# Swapping side chains on a nanobody against a Vibrio ParB/Srx domain protein

The target is a ParB/Srx family N-terminal domain-containing protein from Vibrio.

Target sequence: MQNHLIITDQERSDDVEIISVDKLREFYNPFSAWFELMGSPITKEEVFACIEAGEAELVFTELFTQADKFTEEQANKARKNHIKKIAYFVVNGFRDPIDVECLDSDDFRINDGNHRLCAAIILGYTHIKAYLGGFLDCAYEAELLTES

Starting nanobody, numbered sequentially rather than by an antibody scheme: QVQLVESGGGLVQAGGSLRLSCAVSGRSVSSLFMGWFRQAPGKEREFVAGINSAVDTTYVADSAKGRFTISRDNAKNSVYLQMDSLKPEDTALYYCAAVLAVKHLNVRNEGVYLYWGQGTQVTVSS

Predicted starting complex, target first:
């Protein structure tokens, strides 16, 4: 039992946590968050090309779900917008915590903040701010959180 | 396409000096953050020095501070690592690395660099 207060497995934490990016990446790849729509992961090279072109922009990213059939044109536009948003966070930084649902000790879902997590990875951050929901003890078991 | 080619490695006696060069093609060094890394046998690769191309801000690892100096030459599109007062523990394969210079980079983390050279060997004899 660590020195942090362990809340119930089902309760979402109201406090911002500092979690390990490298440990989260063992279970989740944010560059593939839109794989069903786009057919391939976003690459760091695409993000930097976007930055170099001066196209980094905090844009609305497409709401098309895998339940909707996307044309090739729509999928390409969605990919570009996701890249622009990641690029925006790389250039400008970010402050808002990501939102992580802890489903099991090896199963984590990003409810919000895939673009910010991509940017953190590109920028070489070792840790990121997050709200943790679901089974909080799973975050300790996966070493997203550690005791001092 | 960005390519990095290191040169200037070799055998040198302890206390001696070497200058490593990294020639950059495909892009101006003025848009890049340039880093030097080294890997000794059996050890993890480690940051040695880096330079923010836009403002000539330099970064030097504690193990090399006061002995190594990083610089650039825009006319030759190159970055240099001047290594003085060399010690046997400086023996390693030295890599040049680059990434687009953006604010907020954790430049000591090798994972942020997109382009790597093949390395140049530095051997310091006692």
């Amino acid at each position: 039992m660590q020195n942090h207060l362990i809340i119930t497995d089902q309760e979402r934490s109201d406090d911002v946590e500092i979690i390990s990016v490298d440990k989260l990446r063992e279970f989740y790849n944010p560059f593939s968050a839109w794989f069903e729509l786009m057919g391939s992961p976003i690459t760091k090279e695409e993000v930097f090309a976007c930055i170099e072109a001066g196209e980094a922009e905090l844009v609305f990213t497409e709401l098309f779900t895998q339940a909707d059939k996307f044309t090739e044109e729509q999928a390409n536009k969605a990919r570009k917008n996701h890249i622009k948003k990641i690029a925006y966070f790389v250039v400008n930084g970010f402050r808002d915590p990501i939102d992580v649902e802890c489903l099991d000790s090896d199963d984590f879902r990003i409810n919000d903040g895939n673009h910010r997590l991509c940017a953190a990875i590109i920028l070489g951050y070792t840790h990121i701010k997050a709200y943790l929901g679901g089974f909080l003890d799973c975050a300790y078991e996966a070493e997203l959180l550690t005791e001092s | 396409q960005v390519q990095l080619v290191e040169s200037g490695g070799g055998l040198v006696q302890a206390g001696g000096s070497l200058r490593l060069s990294c020639a950059v093609s495909g892009r101006s060094v003025s848009s890049l953050f340039m880093g030097w890394f080294r890997q000794a046998p059996g050890k993890e690769r480690e940051f040695v020095a880096g330079i923010n191309s836009a403002v000539d801000t330099t970064y030097v690892a504690d193990s090399a501070k006061g002995r190594f100096t990083i610089s650039r030459d825009n006319a030759k599109n190159s970055v240099y690592l001047q290594m003085d007062s060399l010690k046997p523990e400086d023996t390693a394969l030295y890599y040049c690395a680059a990434v687009l210079a953006v604010k907020h980079l954790n430049v000591r983390n090798e994972g942020v660099y997109l382009y790597w050279g093949q390395g140049t060997q530095v051997t310091v004899s006692s």

The structures here are computed, not measured, so every effect on binding is a prediction.

## Trial 1: V99T + V102F

Both swaps sit in the nanobody's CDR3 loop. V99 rests against the target's F48, while V102 only grazes target residues F48, I51, V90 and L123.

The variant shows sharply reduced predicted binding and has no reliable placement on the target. Threonine brings a hydroxyl to a greasy contact, and phenylalanine needs much more room than valine. Either could be responsible.

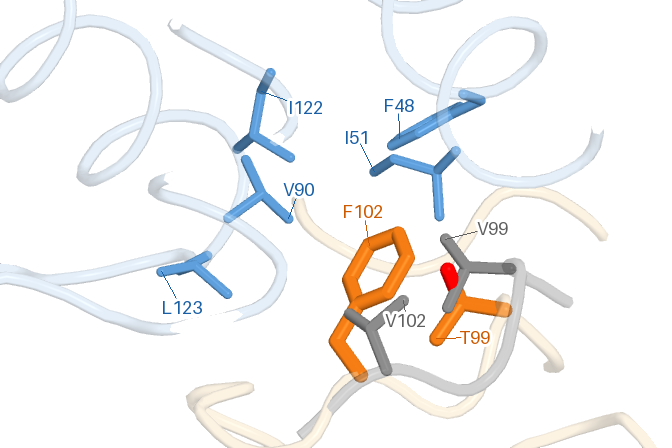
V99T and V102F near target F48, I51, V90 and L123, with old side chains in gray, new ones in orange and target residues in blue. Dashes in these pictures mark polar contacts in a single prediction; some don't hold up in repeat predictions, and the text doesn't count them.

## Trial 2: K103N + N106L

In CDR3, K103 brushes the target's V90, V91 and L123. N106 lies against target G124 and hydrogen-bonds to its backbone, while also making a backbone-to-backbone bond with L123.

The predicted effect is a severe impairment, with no dependable bound structure. Leucine's side chain cannot hydrogen-bond, which may undo the attachment at G124, though K103N could also contribute.

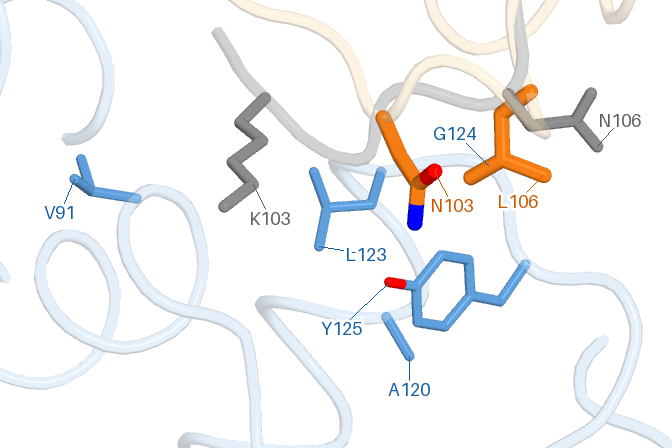
K103N and N106L overlaid on the baseline pose, near target V91, L123, G124 and Y125.

## Trial 3: L100E + V102I

The nanobody's L100, also in CDR3, nestles against the target's helical residues F48, I51 and E52. V102 sits loosely nearby.

Introduced into the baseline, this pair produces a large predicted loss, and the complex becomes uncertain. A glutamate at 100 would put negative charge beside two hydrophobic side chains and another glutamate. That seems the likelier problem, but the bulkier I102 is not tested alone.

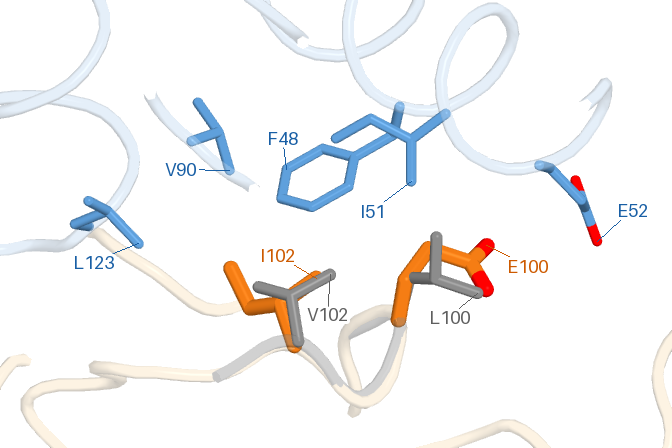
L100E and V102I overlaid on the baseline pose, near target F48, I51, E52 and V90.

## Trial 4: R27Y + L114S

R27 in CDR1 forms a salt bridge with the target's E52. L114, near the end of CDR3, leans on target K44 and F48.

Our screen predicts much weaker binding and cannot settle on an arrangement. Tyrosine gives up the charge pairing and serine most of the nonpolar surface, so two contacts are probably weakened at once.

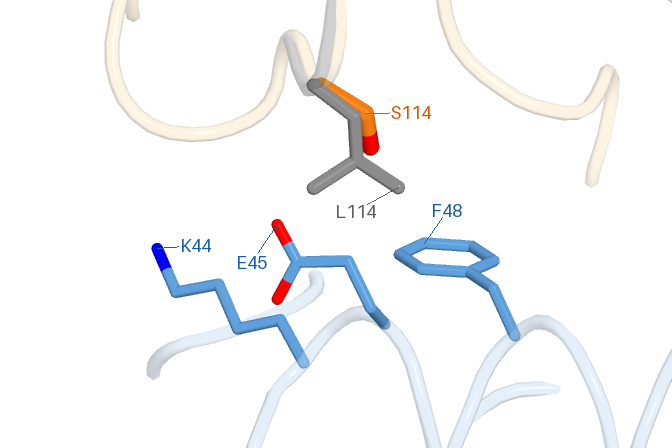
L114S overlaid on the baseline pose, beside target K44, E45 and F48.

## Trial 5: H104T + L114V

The CDR3 residue H104 sits against the target's L123. The nanobody's L114 covers target K44 and F48.

This variant shows far poorer modelled binding, without a trustworthy structure. Both replacements are shorter and branch close to the backbone, so they may fail to reach their partners.

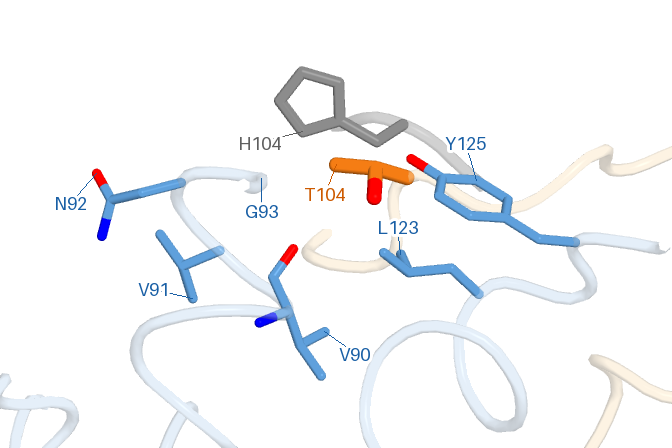
H104T overlaid on the baseline pose, near target V91, N92, L123 and Y125.

## Trial 6: L105Y + L114N

These swaps replace two CDR3 leucines: L105, which contacts the target's L123, and L114, which contacts its K44 and F48.

A major impairment is probable, and the nanobody's position is unresolved. Tyrosine may be too large at 105, and asparagine is a polar partner for a phenyl ring. Serine, valine and asparagine at 114 have all fared badly, though always alongside another swap.

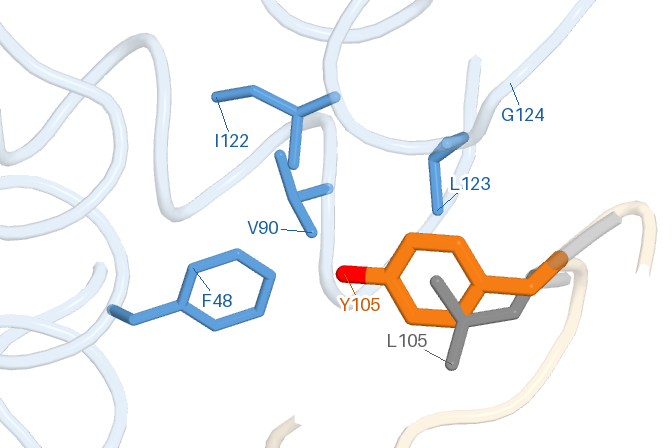
L105Y overlaid on the baseline pose, near target I122, L123 and G124.

## Trial 7: L100V + N109Q

The nanobody's L100 spans target F48, I51 and E52. N109, in CDR3, touches the target's G124 and hydrogen-bonds to its backbone.

Together the swaps produce no net change in predicted binding, so the starting design remains the baseline. V100 keeps target F48 and E52 but loses I51, and Q109 touches G124 without the hydrogen bond. The nanobody's L114 also slips off target K44. The contacts do not explain why these losses cost so little.

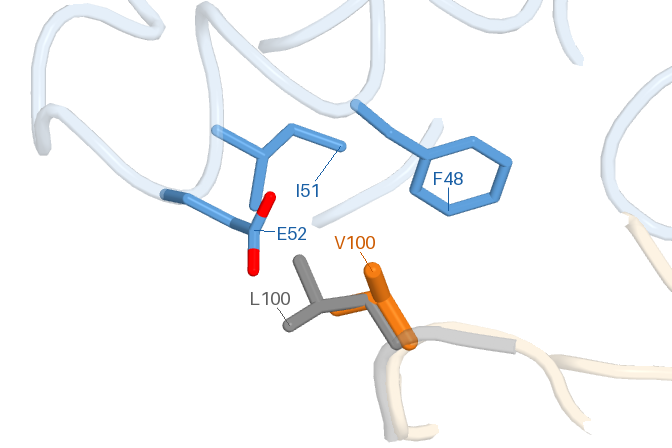
L100V beside target F48, I51 and E52.

## Trial 8: T57R + G111E

T57 in CDR2 has no consistent contact with the target. G111 in CDR3 hydrogen-bonds through its backbone to target K44.

The screen predicts stronger binding, and both swaps join the baseline. E111 keeps the backbone bond and adds a salt bridge to the target's R25, although it also approaches the negatively charged D22. R57 makes no lasting contact. The new charge pair plausibly outweighs the repulsion, but neither swap is tested alone.

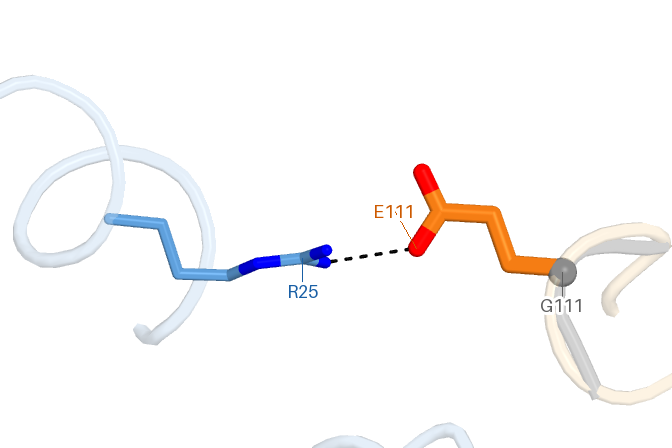
G111E beside target R25.

## Trial 9: R27E + H104Y

The nanobody's R27 still pairs with target E52. In this baseline, its H104 only skims the target's V91, L123 and Y125.

The variant shows a steep fall in predicted binding, with no convincing fit. Reversing the charge at 27 would turn attraction to E52 into repulsion, and the larger ring at 104 may add strain.

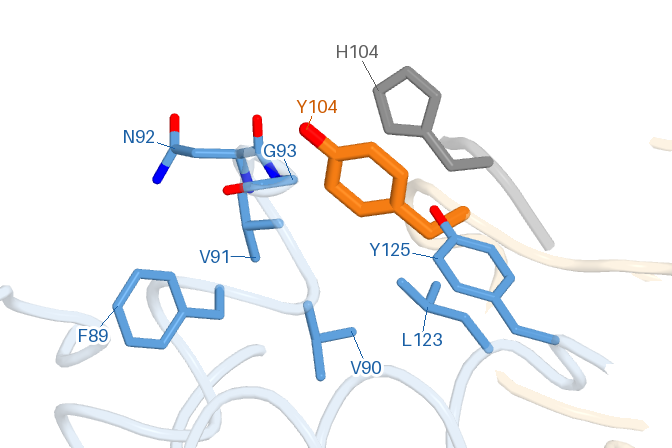
H104Y overlaid on the baseline pose, near target V91, N92, L123 and Y125.

## Trial 10: V99I + L100I

The nanobody's V99 and L100 both press on target F48, with L100 extending to I51 and E52.

The forecast is a heavy impairment, and the bound arrangement is unclear. Both swaps preserve hydrophobic character, so shape is the likely issue. Isoleucine adds a carbon at 99 and moves the branch point at 100. Since the similarly branched valine was tolerated at 100, suspicion leans toward crowding at 99.

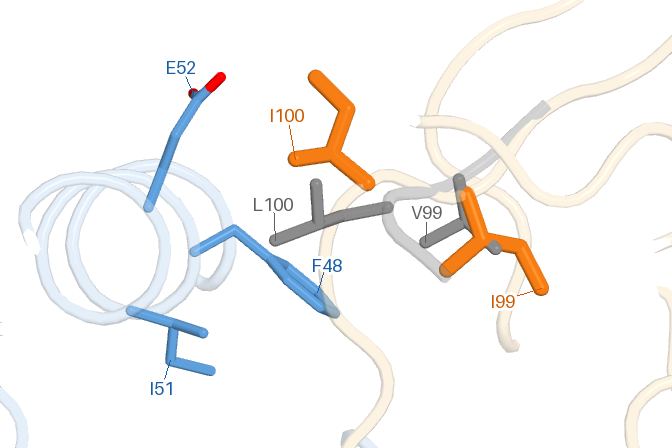
V99I and L100I overlaid on the baseline pose, beside target F48, I51 and E52.

## Trial 11: K103R + N109E

The nanobody's K103 lightly touches target V90 and L123, and its N109 bonds to the backbone of target G124.

Added to the baseline, these swaps produce a predicted loss. R103 merely brushes target V91, and E109 stays against G124 without the hydrogen bond. Glutamine lost that bond too with no net penalty, so the added negative charge or the arginine may matter more.

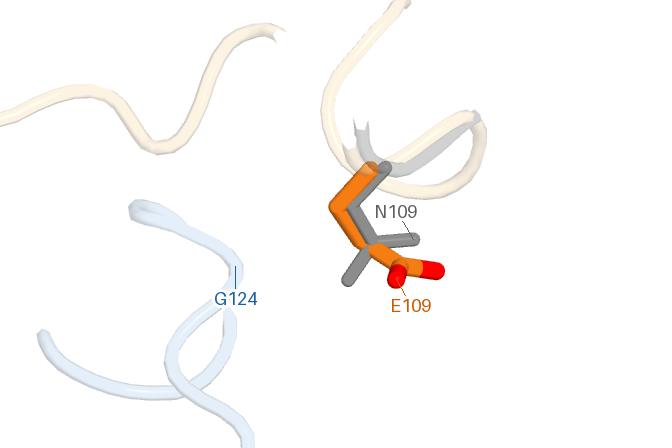
N109E beside target G124.

## Trial 12: V99D + H104V

The nanobody's V99 contacts target F48, while its H104 sits at the edge of target V91, L123 and Y125.

Our screen predicts greatly weakened binding and offers no firm structure. Holding a charged aspartate against an aromatic face is probably costly, and valine may be too short at 104.

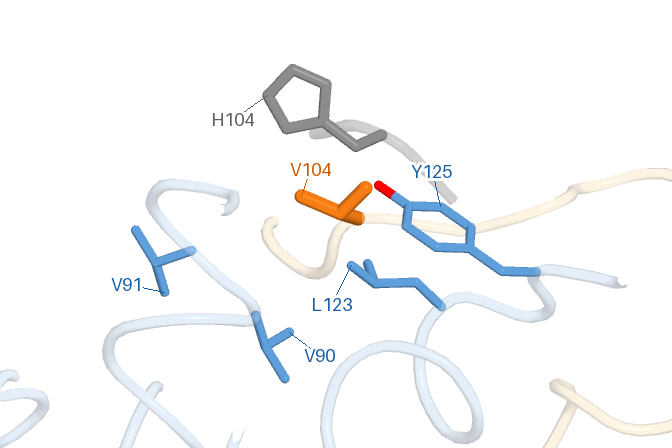
H104V overlaid on the baseline pose, near target V90, V91, L123 and Y125.

## Trial 13: F33N + S53T

F33 lies in CDR1 and S53 in CDR2. Neither is in regular contact with the target.

The variant shows greatly improved predicted binding and becomes the baseline. N33 and T53 make no stable target contacts either, but CDR3 gains some: V102 now sits firmly on target I51 and V90, and L114 reaches target E45. The effect looks indirect, perhaps through a change in how the nanobody supports its long loop. Which swap matters more is unknown.

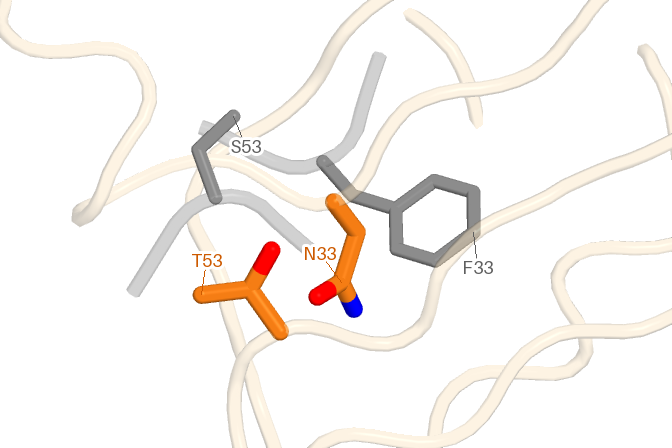
F33N and S53T, with no target residue close enough to draw.

## Trial 14: L105F + N109Y

The nanobody's L105 rests on target L123, and its N109 hydrogen-bonds to the backbone of target G124.

The likely result is a large drop in predicted binding. F105 only grazes target I122 and L123. Y109 still touches G124 but trades its backbone bond for one to target D22, and the nanobody's V102 loses target I51. The rings may displace the loop, which would also fit the earlier result with tyrosine at 105.

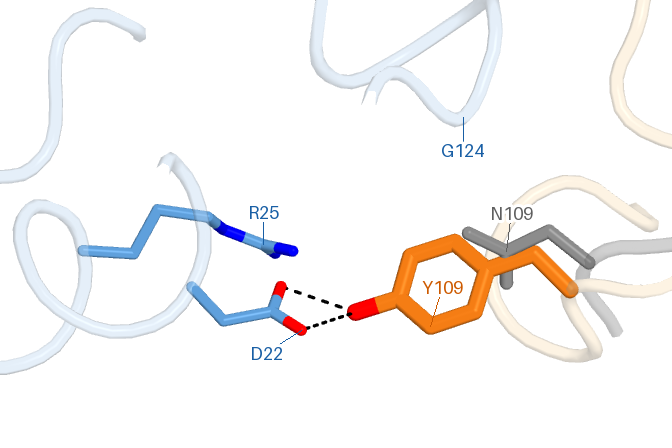
N109Y near target D22, R25 and G124.

## Trial 15: R27N + H104L

The nanobody's R27 makes its salt bridge to target E52. Its H104 now lies against target N92 and L123.

In the baseline, this pair produces a predicted gain, and both swaps are kept. N27 holds E52 with a hydrogen bond, so a positive charge appears optional there. L104 contacts target L123 and bonds through its backbone to Y125, which the nanobody's N106 now touches too. Leucine may seat this stretch of loop more snugly, although the credit cannot be split between the swaps.

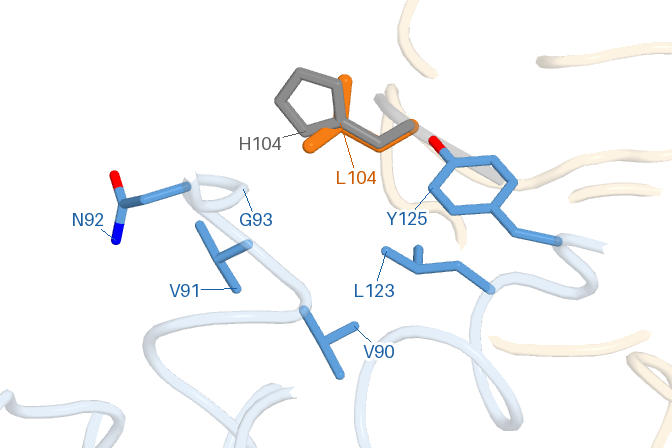
H104L near target V91, N92, L123 and Y125.

## Trial 16: L104P + V112T

The nanobody's L104 has its side chain on target L123 and its backbone bonded to Y125. V112, in CDR3, makes glancing contact with target F48, I122, L123 and G124.

The screen predicts far weaker binding, with no credible complex. Proline restricts the backbone and lacks an amide hydrogen, either of which could disrupt the Y125 bond. Threonine also adds polarity to a mostly nonpolar spot.

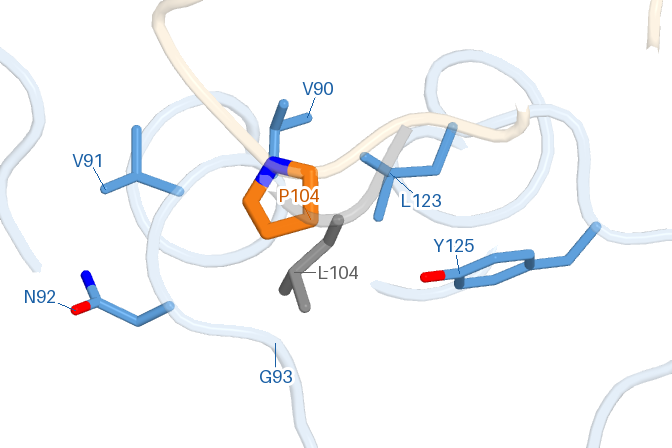
L104P overlaid on the baseline pose, near target N92, L123 and Y125.

## Trial 17: V102F + L104Y

The nanobody's V102 now fits against target F48, I51 and V90, while its L104 engages target L123 and Y125.

This variant shows much lower predicted binding, and its docking is unreliable. Two aromatic rings probably overfill the space, echoing the earlier trials that included either swap.

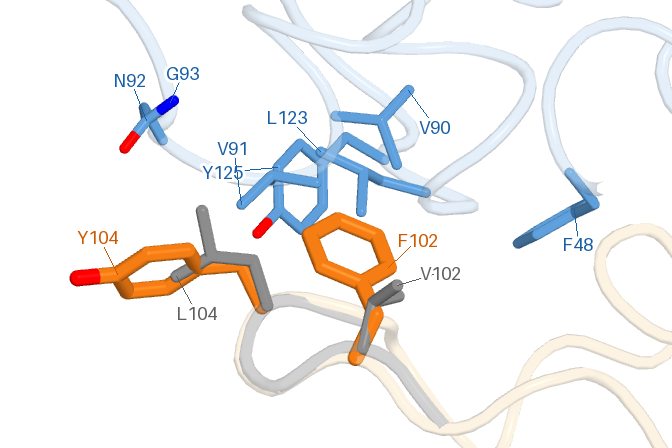
V102F and L104Y overlaid on the baseline pose, near target F48, V90, L123 and Y125.

## Trial 18: V99M + L104Y

The nanobody's V99 touches target F48, and its L104 contacts target L123 and the neighboring Y125.

A large impairment is predicted. M99 keeps F48, while Y104 keeps both leucine contacts and adds target N92 and G93. Elsewhere, however, the nanobody's N27 loses its bond to target E52, and its V102 comes away from F48 and I51. The larger side chains seem to gain local contact at the expense of the overall fit.

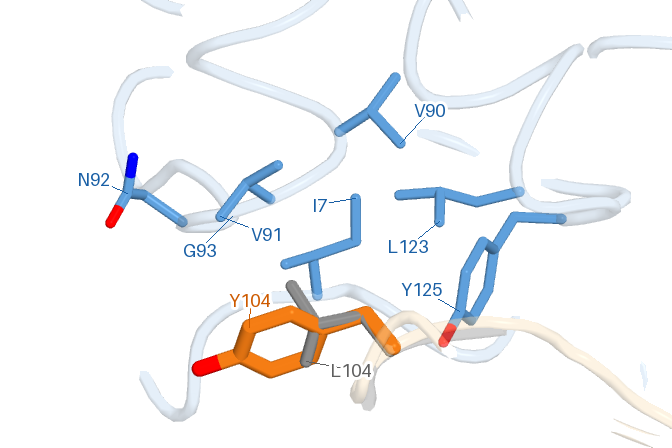
L104Y near target N92, G93, L123 and Y125, with the old binder overlaid on the new pose.

## The resulting design

The best design is the one from trial 15, carrying R27N + F33N + S53T + T57R + H104L + G111E. Its predicted binding is far better than the start's, and its interface is modelled with confidence.

Final sequence: QVQLVESGGGLVQAGGSLRLSCAVSGNSVSSLNMGWFRQAPGKEREFVAGINTAVDRTYVADSAKGRFTISRDNAKNSVYLQMDSLKPEDTALYYCAAVLAVKLLNVRNEEVYLYWGQGTQVTVSS

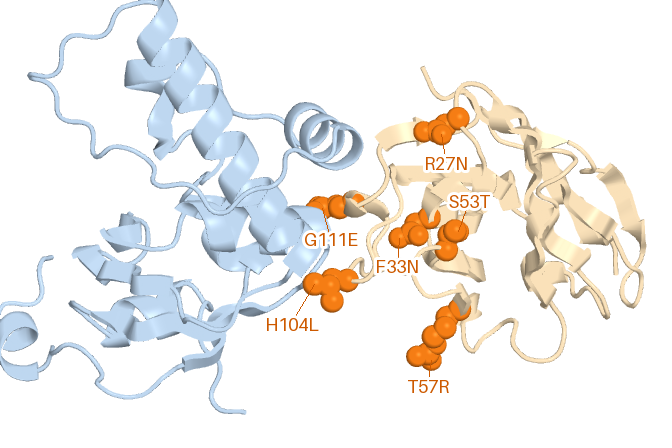
The whole final complex, with the target in pale blue, the nanobody in pale orange and the changed side chains as orange spheres.

## What this target wants

The predictions favor modest aliphatic side chains on the target's hydrophobic patch of F48, I51, V90 and L123. On the nanobody, that means valine at 99 and 102 and leucine at 100, 104, 105 and 114, with valine apparently tolerable at 100.

Around that patch, they favor well-placed polar groups: N106 and N109 against the target's G124 backbone, N27 toward its E52, and E111 toward its R25. N33 and T53 are favored as a pair, despite lying outside the interface.

The predictions argue against aromatic rings at nanobody positions 102, 104, 105 and 109, acids at 27, 99, 100 and 109, proline at 104, smaller residues at 114, and even conservative changes at 99. Every trial changed two residues, so these preferences are inferences, firmest where several swaps at one position point the same way.